# A nanobody against a PKD domain-containing protein: design review

The starting design is a nanobody that sits on the strands and adjoining loops of a PKD domain-containing protein, mainly through CDR2 and CDR3.

Target sequence: MIGASKTQSVNSGLVTPIYTVSISPGFIEVFSDNGSSTSPFANSSVNNGVGPYEYLWTITGSDISIVTSTDSRTRFSASGFNSIYSEVATLTVTDKGNGDAQTSKNITVSFDFESGA

Starting nanobody: QVKLEESGGGSVQAGGSLRLSCAASGHTYRTYTMGWFRQVPGKEREGVARISLGRGVTWYADSVRDRFTISQDNAKNTVYLQMNSLKLEDTAIYYCTLKWLVSPGSSEVERVWGQGTQVTVSS

Numbering is sequential along each chain, not by an antibody scheme, and residues belong to the nanobody unless marked as the target's.

Arg50 and Lys99 form salt bridges with target Asp112 and Glu114, while Arg111 also pairs with that glutamate. Thr33, Arg50, Val57 and Trp59 surround target Phe31, and Ser52 and Arg55 engage target Glu29. CDR3 lies along target Ser83, Ile84 and Tyr85.

The structures and binding effects described here may be plausible, but all are computed, not measured. Each mutant is built on and compared with the best design so far, called the reference.

## 1. Gly54 to Glu, Ser107 to Gly

Gly54 in CDR2 has no lasting contact. Ser107 in CDR3 rests against target Tyr85 and shares a backbone hydrogen bond with target Ile84.

The pair of swaps is predicted to stabilize the complex, and this mutant becomes the reference. Gly107 keeps the backbone bond but loses the tyrosine contact, and Glu54 finds no steady partner. These contacts do not explain the gain.

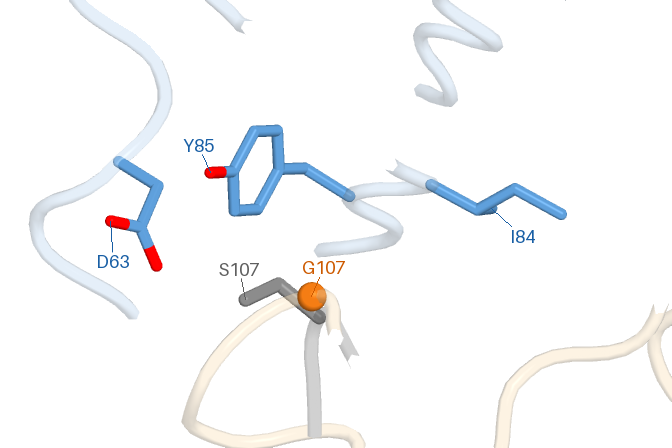
Ser107 to Gly, with the old side chain in gray, the new residue in orange and target Asp63, Ile84 and Tyr85 in blue. These views use one predicted model apiece and draw its polar contacts as dashes; the text goes by what most predictions agree on, which may be fewer bonds.

## 2. Arg50 to Gly, Thr58 to Ile, Leu101 to Asn, Ser106 to Gly

Arg50 lies against target Phe31 and pairs with target Glu114, and Leu101 contacts target Ile84. Thr58 and Ser106 only graze target Phe31 and Tyr85, respectively.

This mutant is predicted to destabilize the complex greatly and is dropped. No reliable binding geometry emerges. Losing arginine's charge and bulk is a plausible cause, though the four swaps cannot be separated.

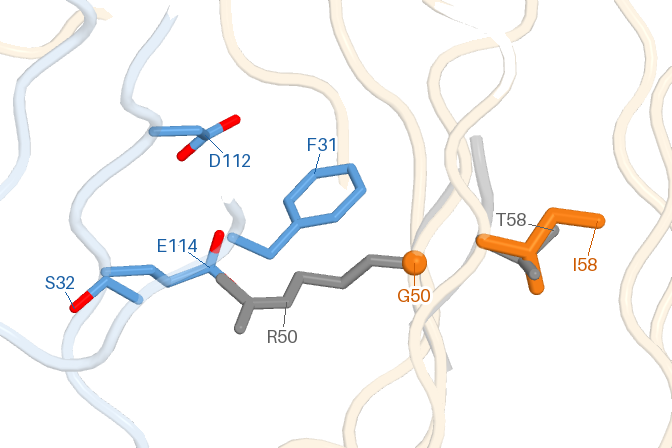
Arg50 to Gly and Thr58 to Ile, overlaid on the reference pose near target Phe31, Asp112 and Glu114.

## 3. Lys99 to Ser, Ser106 to Ile

Lys99 in CDR3 bridges target Asp112 and Glu114, touches target Ile84 and hydrogen-bonds to the backbone of target Phe113. Ser106 brushes target Tyr85.

A large destabilization is predicted, so the reference stands. The mutant cannot be placed with confidence. Serine is short and neutral, and probably cannot replace a lysine that joins two carboxylates.

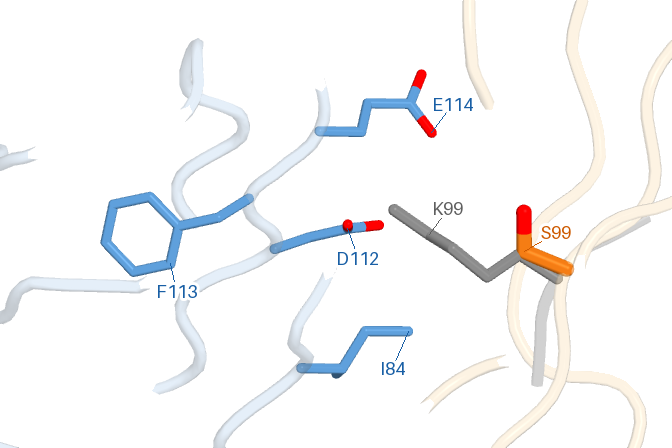
Lys99 to Ser beside target Ile84, Asp112, Phe113 and Glu114.

## 4. Arg50 to Asn, Ser52 to Val

Both swaps fall in CDR2, where Arg50 contacts target Phe31 and Glu114 and Ser52 hydrogen-bonds to target Glu29.

Together they are predicted to destabilize the complex severely, and neither is kept. Asn50 still meets target Phe31 but makes no salt bridge, and Val52 has no hydroxyl to offer target Glu29. Thr33 and Val57 also lose target Phe31, suggesting that the whole patch loosens.

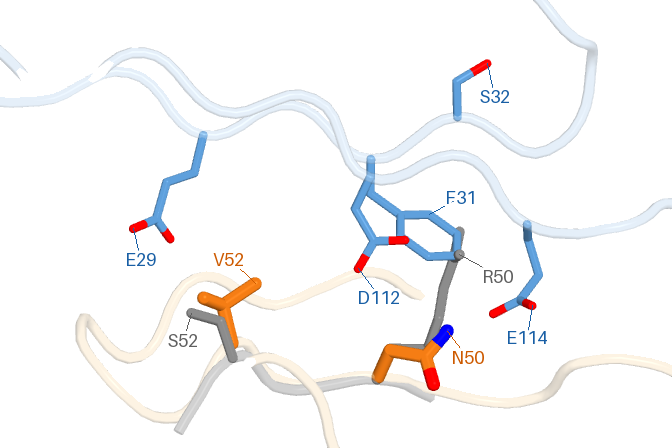
Arg50 to Asn and Ser52 to Val near target Glu29, Phe31 and Glu114.

## 5. Arg50 to Asn, Val109 to Ser

Arg50 supplies a salt bridge to target Glu114, while Val109 in CDR3 sits against target Ser83 and Ile84.

The prediction is a much less stable complex, and the reference is retained. With no dependable pose, the new contacts are unknown. The mutant gives up both a charge and some nonpolar surface, and either loss could contribute.

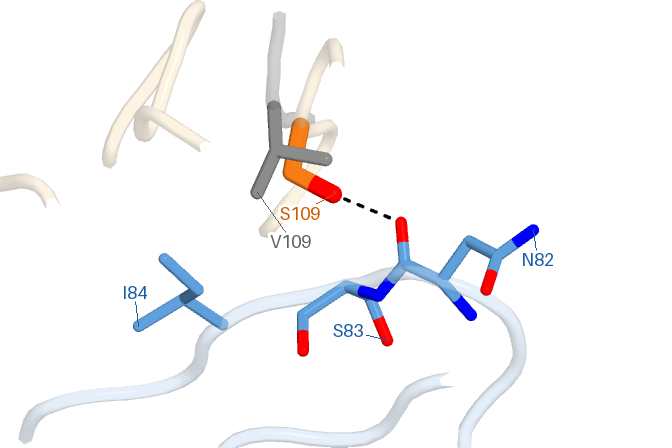
Val109 to Ser beside target Asn82, Ser83 and Ile84.

## 6. Thr33 to Val, Ser52 to Leu, Ser106 to Glu, Gly107 to Arg

Thr33 in CDR1 touches target Phe31 and hydrogen-bonds to target Asp112, as Ser52 does to target Glu29. Ser106 skims target Tyr85, and Gly107 holds the backbone bond to target Ile84.

These swaps are predicted to destabilize the complex and are discarded. Val33 and Leu52 touch the same carboxylates without hydrogen bonds, and Glu106 has no steady partner. Arg107 pairs with target Asp63 but loses the backbone bond. The new salt bridge apparently does not repay the lost polar contacts.

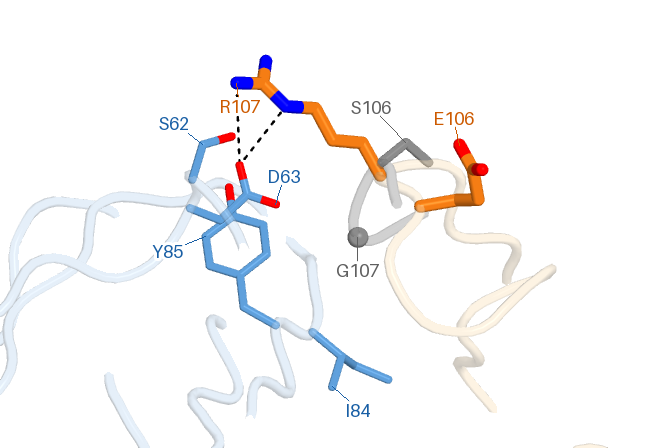
Gly107 to Arg and Ser106 to Glu near target Asp63, Ile84 and Tyr85.

## 7. Arg55 to Tyr, Val109 to Ser

Arg55 lies across target Phe27 and Thr108 and pairs with target Glu29. Val109 contacts target Ser83 and Ile84.

Predicted stability is about the same, so the reference stays. Tyr55 touches target Phe27 and Glu29 without a salt bridge, and Ser109 hydrogen-bonds to the backbone of target Asn82. Gly107's backbone bond moves from target Ile84 to target Asp63. Gains and losses seem to balance, which also points to Arg50 to Asn as the likelier problem in mutant 5.

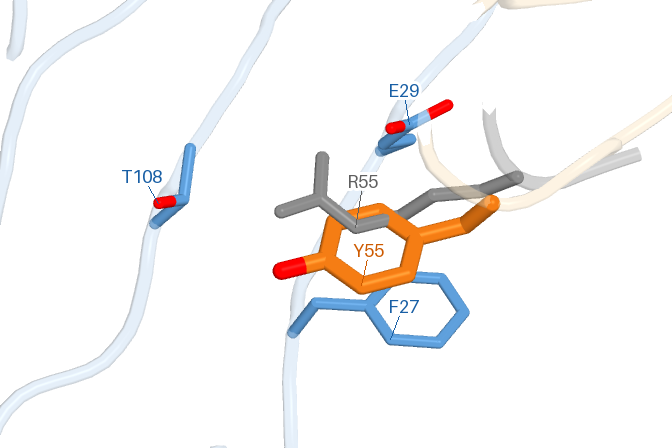
Arg55 to Tyr beside target Phe27, Glu29 and Thr108.

## 8. Arg50 to Asn, Gly107 to Leu

Arg50 spans target Phe31 and Glu114, and Gly107 bonds to target Ile84 through its backbone.

Strong destabilization is predicted, with no trustworthy pose, and the swaps are left behind. Leucine may contribute, but every replacement of Arg50 fares badly whatever accompanies it, suggesting that this acidic surface favors a long, positive side chain there.

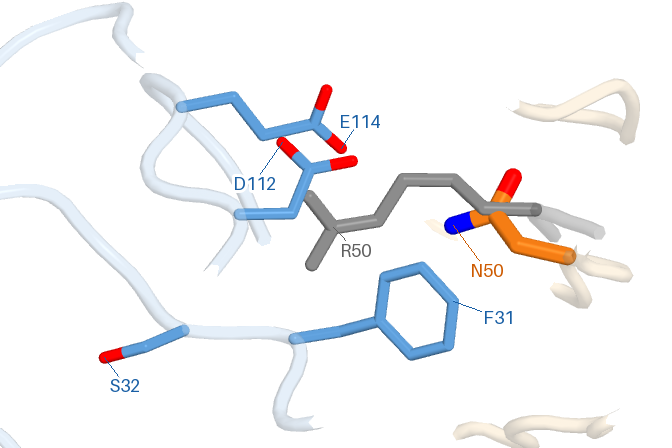
Arg50 to Asn near target Phe31, Asp112 and Glu114.

## 9. Ile51 to Pro, Gly105 to Ala

Ile51 in CDR2 makes only marginal contact with target Phe31, as does Gly105 in CDR3 with target Asp63.

The mutant is predicted to destabilize the complex greatly and is not kept. Its placement is uncertain, and such light contacts do not explain the loss. Proline may distort the backbone next to Arg50, or alanine may restrict a turn that needs glycine.

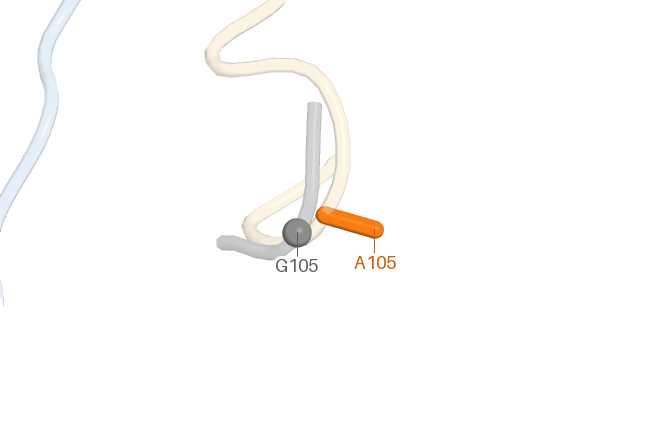
Gly105 to Ala, with no target residue near enough to be drawn.

## 10. Thr31 to Val, Arg55 to Ser

Thr31 in CDR1 grazes target Ile84. Arg55 contacts target Phe27 and Thr108 and forms a salt bridge with target Glu29.

This combination is predicted to stabilize the complex and becomes the reference. Val31 remains peripheral, and Ser55 retains only target Phe27. Ser52 gains packing against target Glu29, while Arg50 moves its salt bridge from target Glu114 to target Asp33. A resettling of CDR2 may help, but neither swap can be credited alone.

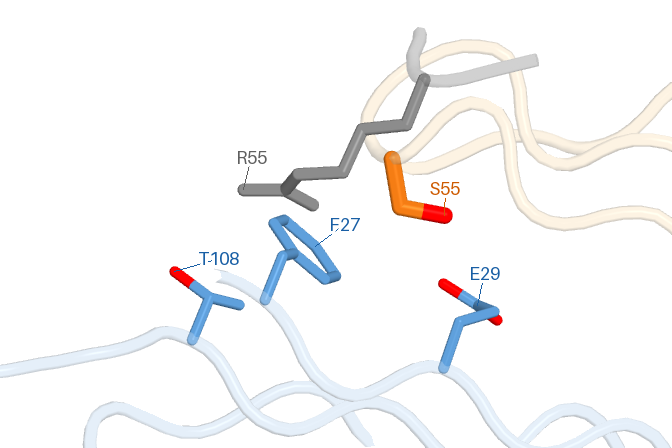
Arg55 to Ser beside target Phe27, Glu29 and Thr108.

## 11. Ser52 to Arg, Thr58 to Tyr, Leu101 to Trp, Gly107 to Ser

Ser52 hydrogen-bonds to target Glu29, and Thr58 brushes target Phe31. Leu101 and Gly107 meet target Ile84 through side chain and backbone, respectively.

The complex is predicted to be heavily destabilized, and the reference holds. No clear pose is found. Every swap adds bulk, so crowding is possible, but its source cannot be located.

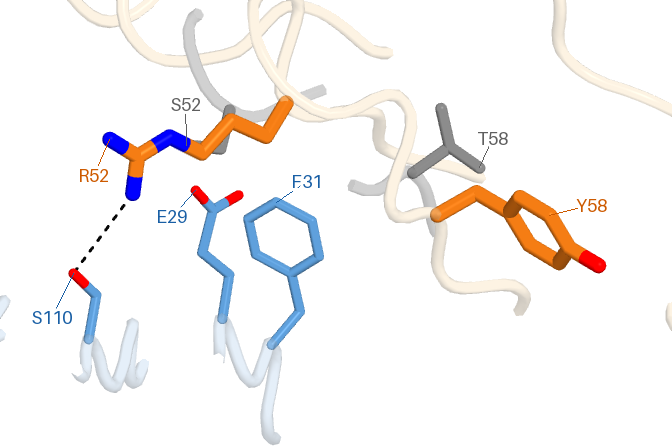
Ser52 to Arg and Thr58 to Tyr near target Glu29, Phe31 and Ser110.

## 12. Ser52 to Arg, Ser55 to Phe

Ser52 bonds to target Glu29, and Ser55 rests on target Phe27.

The two swaps are predicted to destabilize the complex, leaving the reference in place. Arg52 forms a salt bridge with target Glu29 and a hydrogen bond with target Ser110, while Phe55 covers target Phe27 and Thr108. These contacts look favorable and do not account for the result.

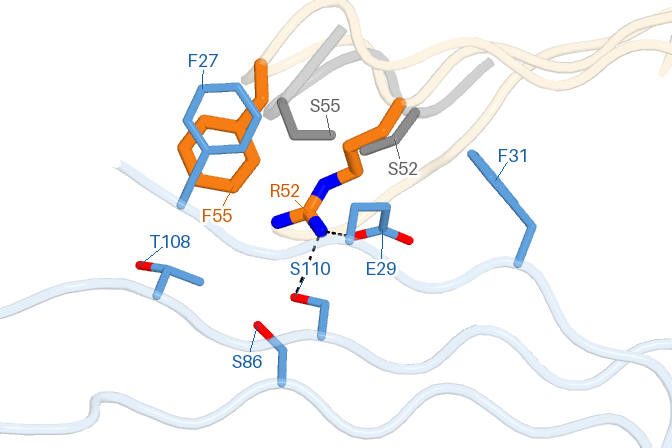
Ser52 to Arg and Ser55 to Phe near target Phe27, Glu29, Thr108 and Ser110.

## 13. Ile51 to Ser, Trp59 to Gln, Leu101 to Gly, Val109 to Ile

Trp59 lies against target Phe31, which Ile51 scarcely reaches. Leu101 touches target Ile84, and Val109 runs along target Asn82, Ser83 and Ile84.

This set is predicted to destabilize the complex sharply and is dropped. The new contacts cannot be assigned reliably. Three swaps remove hydrophobic bulk, which may undermine the interface or the nanobody's own packing.

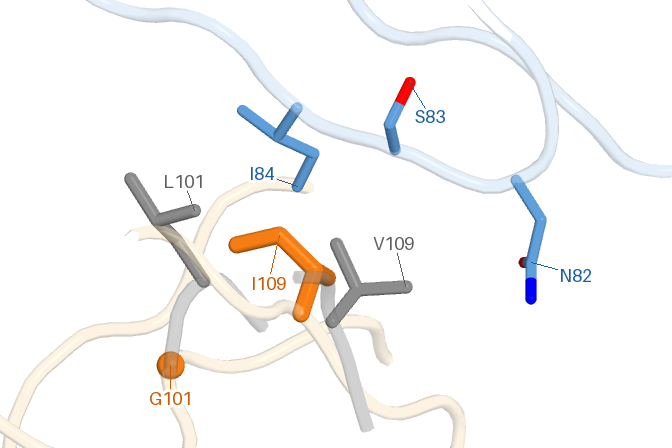
Val109 to Ile and Leu101 to Gly, overlaid on the reference pose beside target Asn82, Ser83 and Ile84.

## 14. Val31 to Asp, Thr33 to Arg, Gly107 to Lys, Glu108 to Asp

Thr33 contacts target Phe31 and Asp112. Val31 skims target Ile84, Gly107 bonds to its backbone, and Glu108 has no steady partner.

Destabilization is predicted, and none of the swaps carries forward. Arg33 bridges target Glu29 and Asp112, and Lys107 pairs with target Asp63 while keeping the backbone bond. Neither new aspartate makes lasting contact. Burying extra charge may cost more than the salt bridges return.

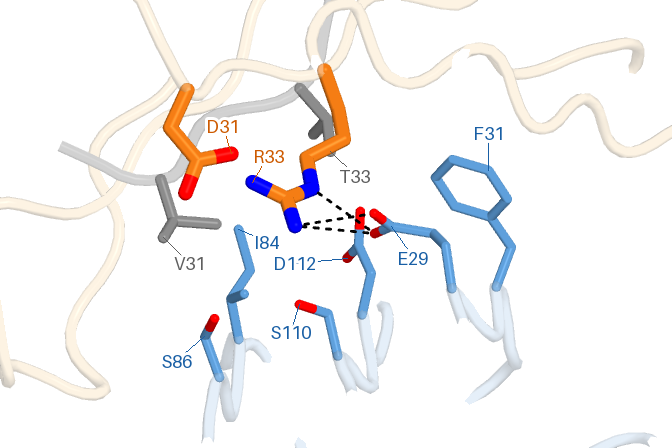
Thr33 to Arg and Val31 to Asp near target Glu29, Phe31, Ile84 and Asp112.

## 15. Ser52 to Val, Val57 to Leu, Lys99 to Leu, Gly107 to Glu

Ser52 and Val57 contact target Glu29, with Val57 also on target Phe31. Lys99 joins target Asp112 and Glu114, and Gly107 bonds to target Ile84.

A far less stable complex is predicted, without a credible pose, so the reference remains. Leucine cannot offset the carboxylates that Lys99 serves. This fits mutant 3, although the other swaps may add to the damage.

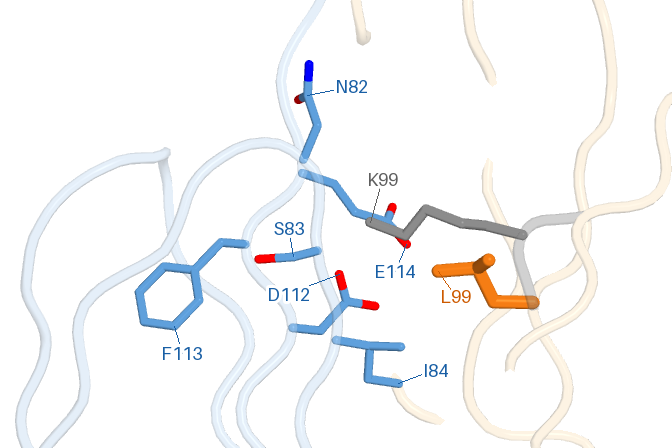
Lys99 to Leu beside target Ile84, Asp112, Phe113 and Glu114.

## 16. Tyr32 to Ala, Ser52 to Arg, Ser55 to Phe, Glu110 to Asp

Ser52 bonds to target Glu29, and Ser55 touches target Phe27. Tyr32 in CDR1 and Glu110 in CDR3 make no lasting target contact.

The four swaps are predicted to stabilize the complex, giving a new reference. Arg52 again engages target Glu29 and Ser110 and now also meets target Phe31. Phe55 covers target Phe27, Glu29 and Thr108, and the backbones of Phe55 and Val57 both hydrogen-bond to that glutamate, despite the like charge of Glu54 nearby.

Only Ala32 and Asp110 distinguish this from mutant 12, so one or both make the difference. Ala32 just grazes target Ile84 and Asp110 has no steady contact, so the effect is probably indirect, perhaps letting the loops settle around the larger CDR2 residues.

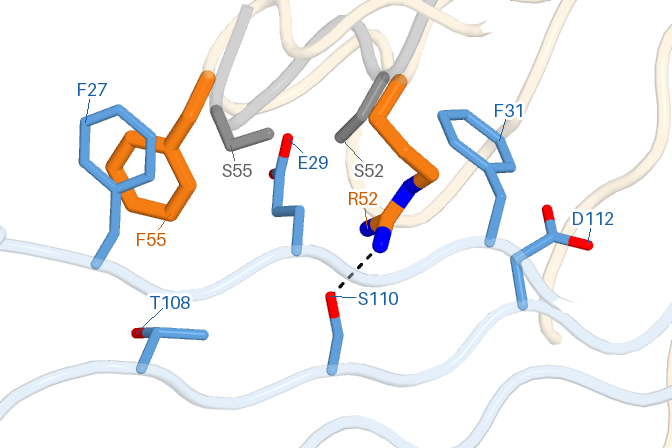
Ser52 to Arg and Ser55 to Phe among target Phe27, Glu29, Phe31, Thr108 and Ser110.

## 17. Thr33 to Asn, Lys99 to His

Thr33 touches target Phe31 and bonds to target Asp112. Lys99 holds target Asp112, Glu114 and the backbone of target Phe113.

This mutant is predicted to destabilize the complex greatly and is set aside. Asn33 preserves threonine's contacts. His99 hydrogen-bonds to target Asp112 and touches target Glu114, but both salt bridges and the backbone bond disappear. The shorter, largely neutral histidine is therefore the likelier cause.

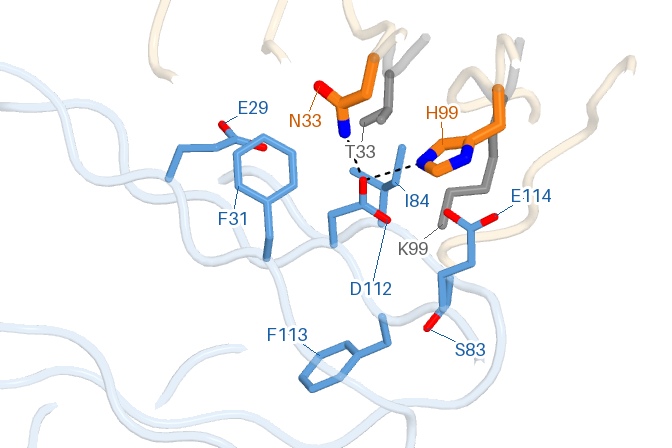
Lys99 to His and Thr33 to Asn near target Phe31, Asp112, Phe113 and Glu114.

## 18. Arg30 to Ser, Val57 to Ala

Arg30 in CDR1 has no steady partner. Val57 touches target Phe27 and Glu29 and bonds to the latter through its backbone.

Essentially no change in stability is predicted, and the reference is kept. Ala57 loses target Phe27 but preserves the backbone bond, and Gly56 adds another to target Glu29. The main chain may matter more here than the side chain.

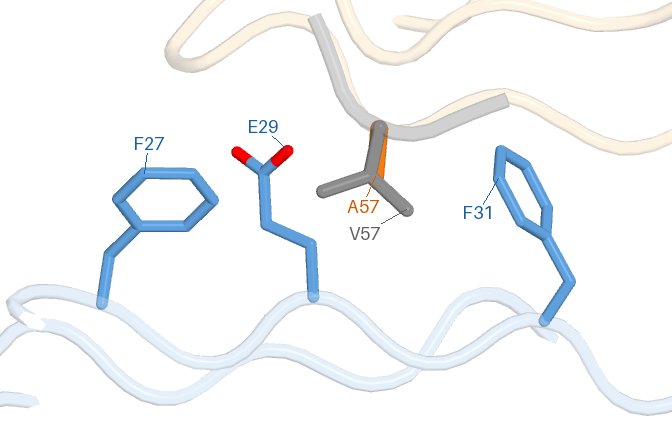
Val57 to Ala beside target Phe27, Glu29 and Phe31.

## The resulting design

Mutant 16 is the best overall, with a confidently modelled interface and a complex predicted to be far more stable than the starting one. Its net swaps are Thr31 to Val, Tyr32 to Ala, Ser52 to Arg, Gly54 to Glu, Arg55 to Phe, Ser107 to Gly and Glu110 to Asp.

Final sequence: QVKLEESGGGSVQAGGSLRLSCAASGHTYRVATMGWFRQVPGKEREGVARIRLEFGVTWYADSVRDRFTISQDNAKNTVYLQMNSLKLEDTAIYYCTLKWLVSPGSGEVDRVWGQGTQVTVSS

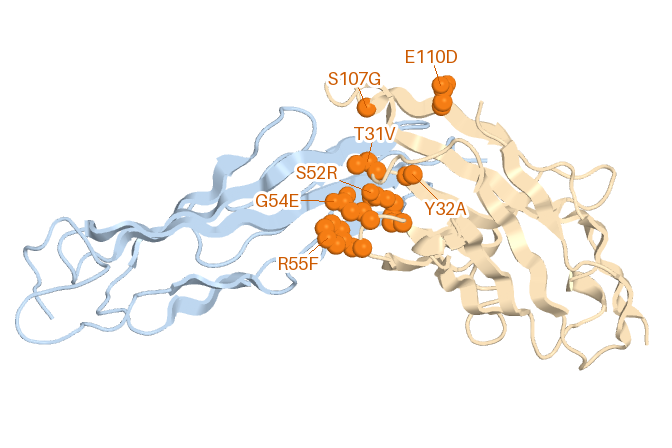
The whole final complex, with the target in pale blue, the nanobody in pale orange and side chains that differ from the start as orange spheres.

## What this target wants

The predictions favor long, positive side chains at two anchors: Lys99 between target Asp112 and Glu114, and Arg50 across target Phe31 within reach of a carboxylate. Every mutant replacing either is predicted to be much less stable, though each includes other swaps. Around them, Thr33 offers a small hydrogen-bonding side chain to target Asp112, Trp59 gives target Phe31 an aromatic partner, and Arg111 pairs with target Glu114.

Near target Phe27 and Glu29, the favored arrangement is Arg52 and Phe55 with backbone hydrogen bonds from CDR2, but that pair helps only in the mutant that also carries Ala32 and Asp110. Along target Ile84, glycine suffices at position 107 because the bond comes from the backbone. Positions 55, 57 and 109 tolerate some variety.

The predictions argue against combinations that put nonpolar residues at position 52, introduce proline at 51, or strip hydrophobic bulk from 59 and 101. They also give no support to simply adding positive charge: mutants with new salt bridges from positions 33 or 107 are still predicted to destabilize the complex.